Mutating a minibinder against a protein from the oat crown rust fungus

A phenylalanine sits on a loop of the target, next in sequence to a tryptophan, and offers its aromatic ring to an approaching binder. The target is an integrase zinc-binding domain-containing protein from Puccinia coronata f. sp. avenae, possibly just one domain of it, and the binder is a helical miniprotein of 85 residues. All the structures here are computer predictions, and every outcome is calculated from the modelled interface rather than measured.

Target sequence: MLHTSIVAAYDTDPFCVALKKVLSLREDSTIVDNLMFVDGQLVIPNTHSIQKNLINKEHVRLGHLGFIKTLTELHRKFFWTHMSRDVKNASKVCTTLPLTLLDH

Starting binder: DEFLKKFIRRKILEFKVNAIVLEELFSGSMSEEERKRFEAFLSRALNVEFDYEKEKDKGYEKIKKEIAEELKKEIKIVKESLAQQ

The two are predicted to dock like this:
Amino acid sequence: MLHTSIVAAYDTDPFCVALKKVLSLREDSTIVDNLMFVDGQLVIPNTHSIQKNLINKEHVRLGHLGFIKTLTELHRKFFWTHMSRDVKNASKVCTTLPLTLLDH
Amino acid sequence: DEFLKKFIRRKILEFKVNAIVLEELFSGSMSEEERKRFEAFLSRALNVEFDYEKEKDKGYEKIKKEIAEELKKEIKIVKESLAQQ
């Protein structure tokens, strides 16, 4: 499931390996159930399939609302760098990709 | 306006986290294979151009600057999208 995939990927993502070592230096960061959180936001490893699935799920859940709305909801829940770029690119692809429409 | 303030706060958080992660990565001894995987990670995941052999004498300051520039580009993307609403 998503939790298992994230925890497994933490060990193969150099950013997440390093973050885990220094996470305690931040007062707003914690580990809950082997998942890293920064300011209450779940750290997502740099695994394209995981990041893509999360973006797509929010697009479908929100009825394919625009970039700002999707980004707002993802920012509330998740942390990864380059998220704004990823969401912007997915919004362009979503208007032309039939696979995202099949998830209704 | 309210969204932009939250977004900028988020980007400041991202920069601070990136900075401490980079300091940890540069503080340790890395094997040559670890350095190459780190280069690939920086190039693809953080959109930061990095060649360890070229940059080792310059330290992480160039990478830190490039991450800051990437975050500025992300703020611009959001500003443009808000203007289109």

At the start, the binder's first helix runs from target I68 and T72, past H75 and the loop phenylalanine, F79, to a largely nonpolar patch around F15, A18, L19 and V22. Its second helix also touches target F15, and its fourth lies against target F67, I68, S84, R85 and K88. Each step mutates the best design so far, called the template, and is compared with it.

Step 1. The mutation is K to I at position 11, in the first helix, where the lysine forms a hydrogen bond with target S84. Predicted binding is much weaker, and the template stays. The variant cannot be placed reliably on the target, so its contacts are unknown. Isoleucine is uncharged and branches close to the backbone, so it may lack the reach, charge or helical preference that lysine supplies.

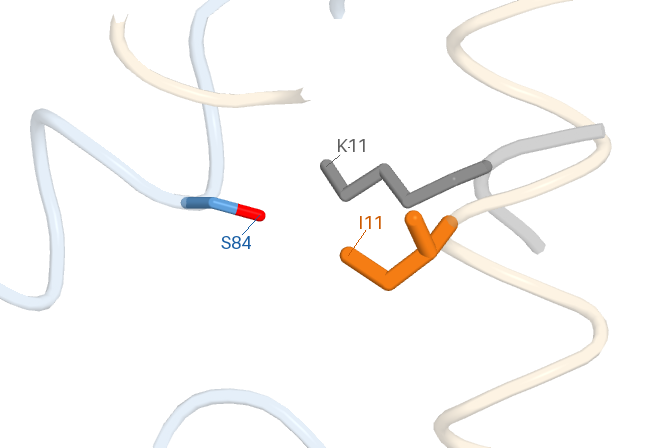
K to I at binder position 11 beside target S84, with the old side chain in gray, the new one in orange and the target in blue. Only one of the repeated predictions is pictured each time, with dashes for its possible hydrogen bonds; the text follows the consensus of the predictions, so the two can differ.

Step 2. Four mutations come together: V to P at position 17 and V to I at position 21 in the first helix, and N to E at position 47 and V to K at position 48 in a loop. Binder V17 touches target R26 and F79, V21 touches target F15 and L19, and N47 meets target R85, while V48 has no consistent partner. The variant is a far poorer predicted binder and is set aside. No dependable bound arrangement emerges. Proline is a natural suspect because it interrupts a helix's backbone hydrogen bonds, but its effect is not isolated.

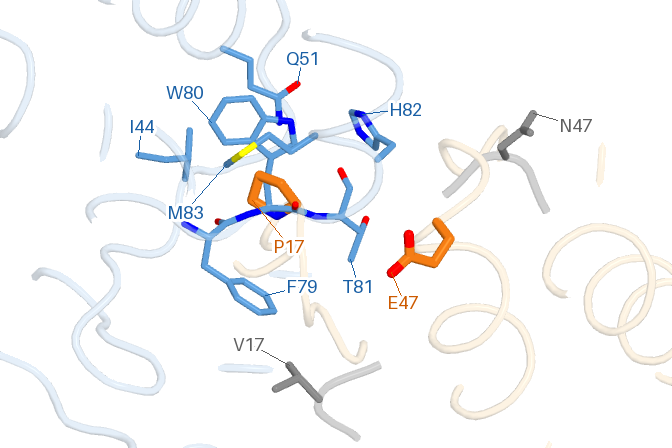
V to P at position 17 and N to E at position 47, overlaid on the template's pose, with target residues including F79, W80, T81 and H82.

Step 3. The first helix takes R to F at position 10. The arginine hydrogen-bonds to target Q41 and to the backbone of target H75 and F78, and it rests against H75 and F79. This mutation is predicted to improve binding greatly, and the variant becomes the template. The new ring lies among target V38, D39, Q41, H75 and F79, probably benefiting from a partly nonpolar, aromatic surface. Neighbours adjust too: binder K6 gains a hydrogen bond to target Q41, binder F3 trades target I68 for H75, binder F7 leaves target L71, and binder K11 loses its bond to target S84.

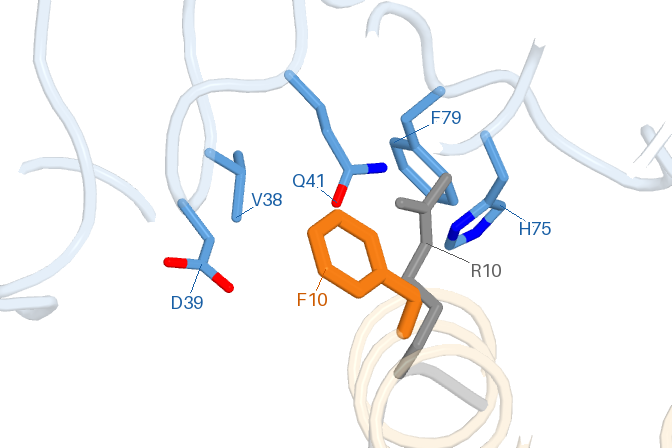
R to F at position 10 among target V38, D39, Q41, H75 and F79, with the earlier binder overlaid on the new pose.

Step 4. In the fourth helix, S to A at position 81 replaces a serine that lies against target F67 and I68. Predicted binding is stronger, and the alanine is carried forward. It touches the same residues, so the contacts alone do not explain the gain. Plausibly, removing a hydroxyl suits these nonpolar neighbours, and alanine also favors a helix more than serine does.

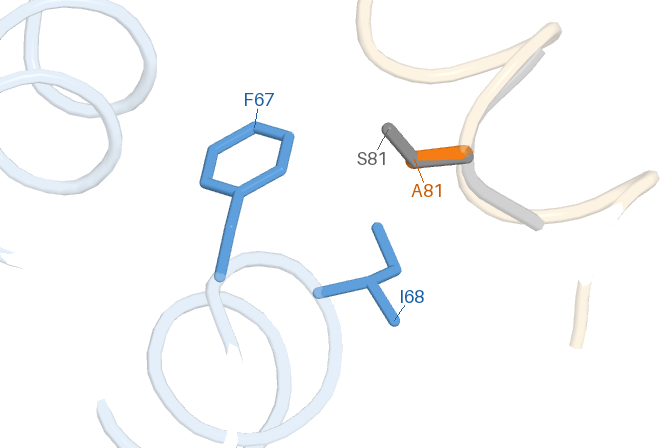
S to A at position 81, next to target F67 and I68.

Step 5. This step combines F to R at position 10, F to Q at position 41 in the second helix, and L to W at position 82 and Q to F at position 84 in the fourth. Binder F10 occupies the site between target V38 and F79, F41 touches target P14, F15 and T81, L82 touches target I68, and Q84 makes no lasting contact. The result is a better predicted binder, and all four mutations enter the template. The restored R10 hydrogen-bonds to target Q41 and the backbone of V38, although it sits near the like charge of target R26. Binder Q41 stays against target F15 and adds a hydrogen bond to target N46. Binder W82 still meets target I68, and F84 has no regular partner. Elsewhere, binder V17 reaches target V22 and binder N18 reaches target F15, while binder K6 loses its hydrogen bond and binder R9 its salt bridge to target D39. No single mutation can take the credit. Given step 3, the other changes may offset a cost of arginine or provide a setting that suits it better.

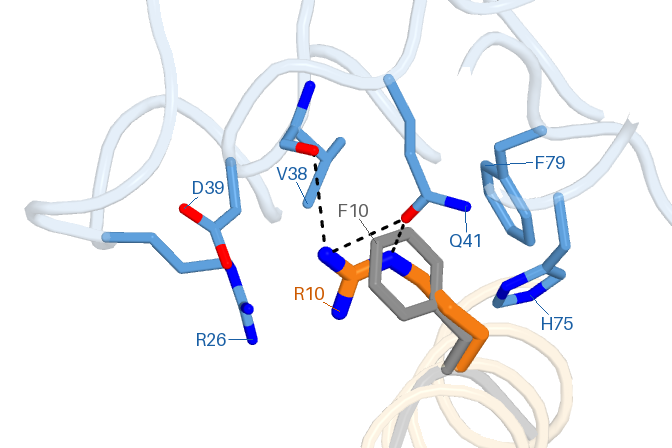
F to R at position 10, with target R26, V38, D39, Q41, H75 and F79.

Step 6. The mutations are Q to L at position 41, R to K at position 44, E to L at position 74 and W to Q at position 82. In the second helix, binder Q41 contacts target F15 and N46, while R44 touches target N46 and makes a backbone hydrogen bond with target R85. In the fourth, E74 hydrogen-bonds to target H82 and S84, and W82 touches target I68. Together they are predicted to impair binding severely, and none is kept. The modelled placement is too uncertain to read. Neither leucine can make the side-chain hydrogen bonds of the residue it replaces, which may contribute.

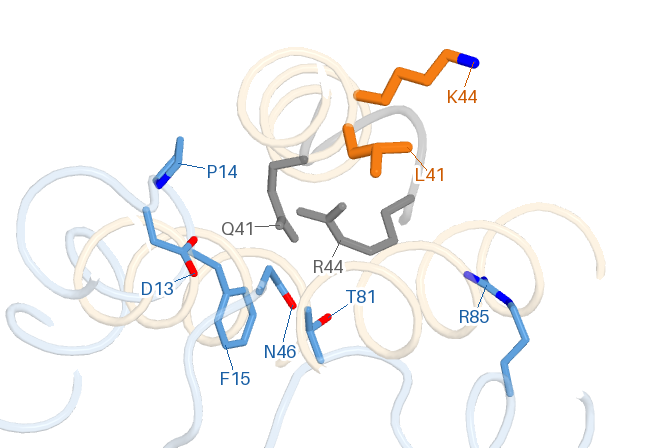
R to K at position 44 and Q to L at position 41, overlaid on the template's pose, with target residues including P14, F15, N46 and R85.

Step 7. The first helix receives E to P at position 14 and N to S at position 18, and the second receives Q to N at position 41 and A to S at position 45. Binder E14 lies against target F79 and T81 and hydrogen-bonds to T81 and the backbone of H82. Binder N18 and Q41 touch target F15, the latter also bonding to target N46, and A45 grazes target H82 and R85. Predicted binding is far weaker, leaving the template unchanged. There is no trustworthy pose to inspect. Proline could both distort the helix and remove the glutamate's bonds, though the other mutations may share the blame.

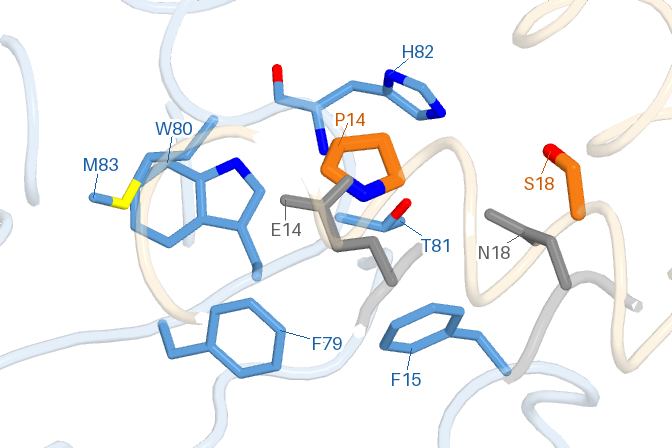
E to P at position 14 and N to S at position 18, overlaid on the template's pose, with target residues including F15, F79, T81 and H82.

Step 8. The single mutation E to G at position 14 removes the side chain that engages target F79, T81 and H82. This makes a much poorer predicted binder, so the glutamate stays. Glycine only brushes target F79. Binder R10 picks up target H75, but further along the helix V17 loses target V22, I20 loses target A18, and E24 loses its salt bridge to target K21. The glutamate probably helps position the whole helix, and glycine's flexibility may add to the loss.

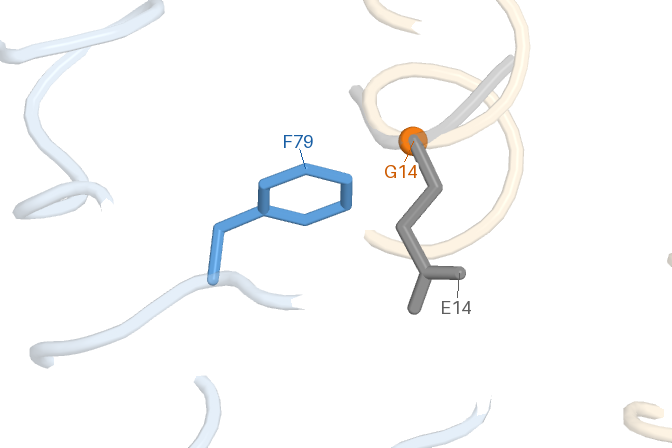
E to G at position 14 near target F79, with the earlier binder overlaid on the new pose.

Step 9. The mutation F to L at position 7 changes a first-helix residue whose ring rests against target H75 and S84. It is predicted to impair binding sharply and is not retained. Leucine finds no stable contact with the target. Binder E14 also loses its bond to target T81, V17 loses target V22, and binder L71 loses target H82. Being hydrophobic is apparently not enough here, and the ring's reach and flat face are likely to matter.

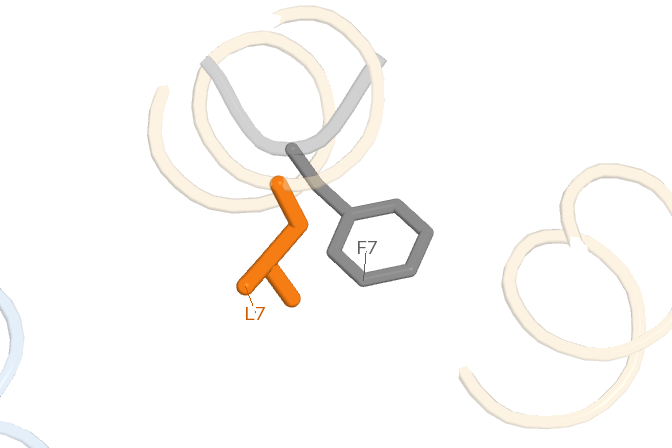
A close-up of F to L at binder position 7.

Step 10. Next comes E to Q at position 74, where the glutamate lies against target H82 and hydrogen-bonds to it and to target S84. Predicted binding is much weaker, and the template keeps E74. The variant's position on the target is unresolved. Glutamine has nearly the same size and shape, which suggests that the negative charge, or the ability of both carboxylate oxygens to accept hydrogen bonds, is what counts.

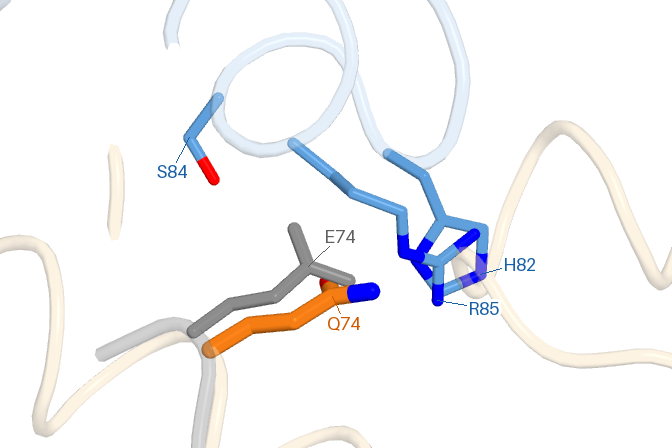
E to Q at position 74, overlaid on the template's pose beside target H82, S84 and R85.

Step 11. The mutation is K to N at position 11. In the current template, this lysine only skims target H82, M83 and S84. The variant is a far poorer predicted binder and is dropped. It yields no reliable complex, and the lysine's light contacts do not explain so large a change. Loss of charge, or asparagine's low preference for helices, may be responsible.

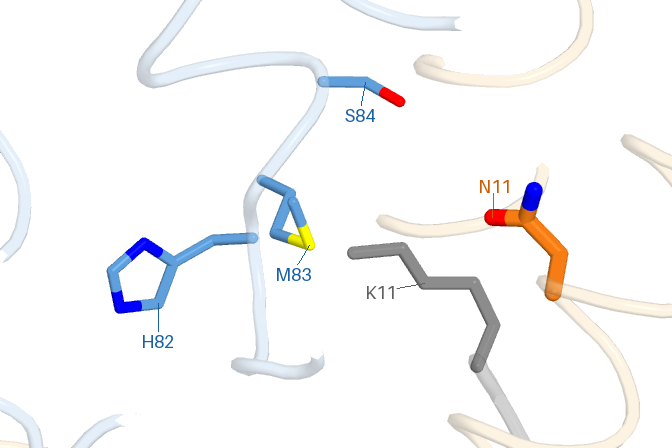
K to N at position 11, near target H82, M83 and S84.

Step 12. Further along the first helix, V to A at position 21 shortens a side chain that now touches target P14. Predicted binding is weaker, though less drastically than in the previous step, and valine stays. Alanine makes no persistent contact, and binder L71 again loses target H82. A lone methyl group is probably too short to cover the proline's nonpolar ring.

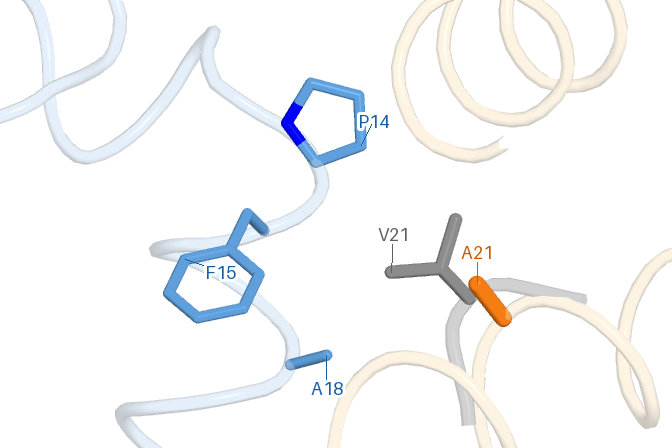
V to A at position 21, with target P14, F15 and A18.

Step 13. In the second helix, R to V at position 44 replaces the arginine that touches target N46 and shares a backbone hydrogen bond with target R85. The change is predicted to impair binding greatly, and the template stands. Valine keeps the backbone bond but touches target H82 instead of N46. Binder Q41 gains target P14, and binder R10 shifts from target V38 and R26 toward H75. The long arginine may help set how the binder sits, in which case the cost would extend beyond its own contact.

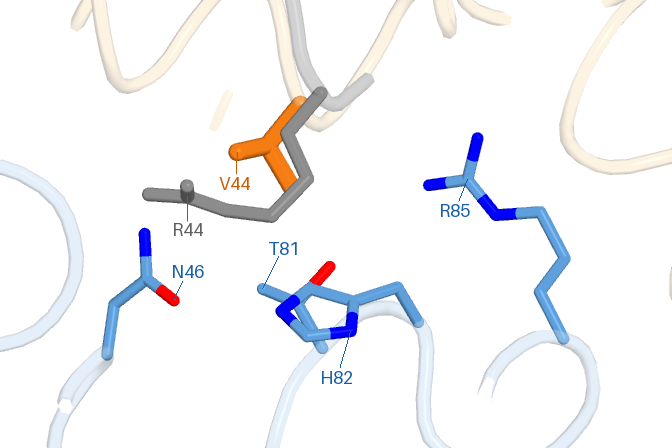
R to V at position 44, with target N46, T81, H82 and R85.

Step 14. With E to S at position 14, a small polar residue replaces the glutamate that bonds to target T81 and the backbone of H82. Predicted binding is far weaker, and the mutation is discarded. Serine touches target F79 but makes neither bond. Binder R10 loses its bond to the backbone of target V38, and binder V17 and L71 lose target V22 and H82, respectively. Together with the glycine result, this suggests that the position needs a hydrogen-bond acceptor long enough to reach the loop.

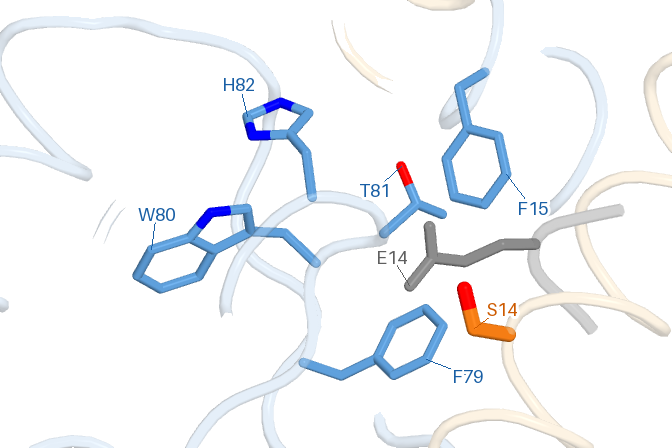
E to S at position 14, with target F15, F79, W80, T81 and H82.

Step 15. The mutation K to V at position 11 replaces the lysine lying lightly against target H82, M83 and S84. A much poorer predicted binder results, so K11 remains. No convincing placement is found, and contacts again offer little explanation. Isoleucine, asparagine and valine are all shorter than lysine, uncharged and less favorable in a helix, and any of these differences could matter.

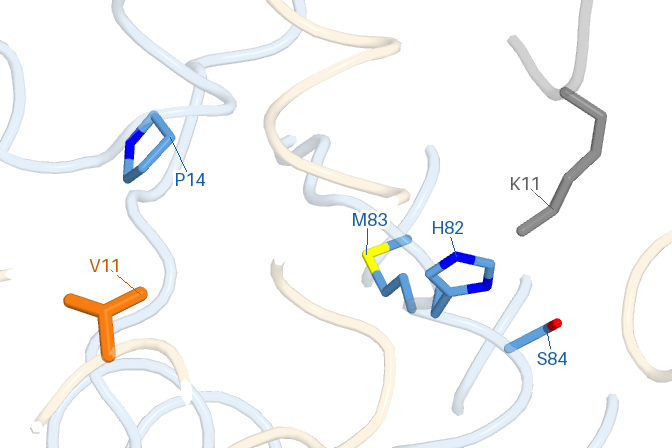
K to V at position 11, overlaid on the template's pose, with target P14, H82, M83 and S84.

Step 16. Here E to L at position 74 is made alone, replacing the glutamate bonded to target H82 and S84. It is predicted to impair binding severely, and the template is retained. The new contacts cannot be assigned with confidence. Leucine, like glutamine, lacks the carboxylate that these polar partners seem to require. This mutation alone is enough for a large loss like that of step 6, although that does not show its companions there to be harmless.

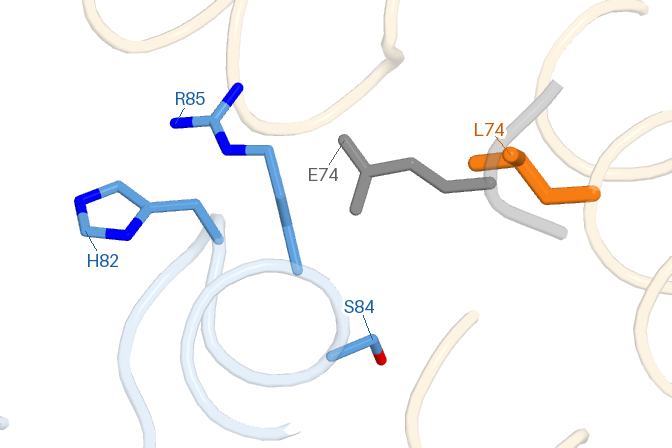
E to L at position 74, beside target H82, S84 and R85.

The best design overall is the template from step 5, a far better predicted binder than the starting design. It carries F to Q at position 41, S to A at position 81, L to W at position 82 and Q to F at position 84, with position 10 back at its original arginine.

Final binder: DEFLKKFIRRKILEFKVNAIVLEELFSGSMSEEERKRFEAQLSRALNVEFDYEKEKDKGYEKIKKEIAEELKKEIKIVKEAWAFQ

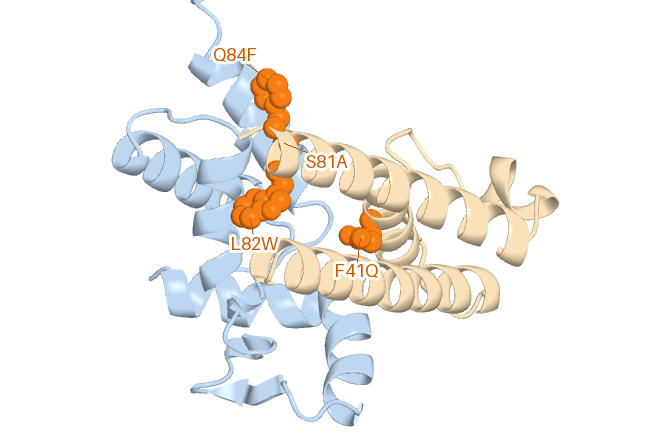
The whole final complex, with the target in pale blue, the binder in pale orange and the side chains that differ from the start as orange spheres.

The predictions favor a binder that holds the target's stretch from F79 to S84 with glutamates at positions 14 and 74. Around these, they favor phenylalanine at position 7 against target H75, arginine at position 44 beside target N46, and lysine at position 11, despite its sparse contacts. Position 10 faces target V38, Q41 and F79. Phenylalanine is strongly preferred there in the only direct comparison, although the best design has arginine.

Toward the edges, the predictions favor nonpolar side chains on nonpolar surfaces: valine at position 21 against target P14, and alanine at position 81 against target F67 and I68. Binder Q41, W82 and F84 are supported only as a group, together with the return of R10. The changes to avoid are shortening the side chains at positions 7, 14, 21 and 44, putting neutral residues like those tried at positions 11 and 74, and probably placing proline within the first helix.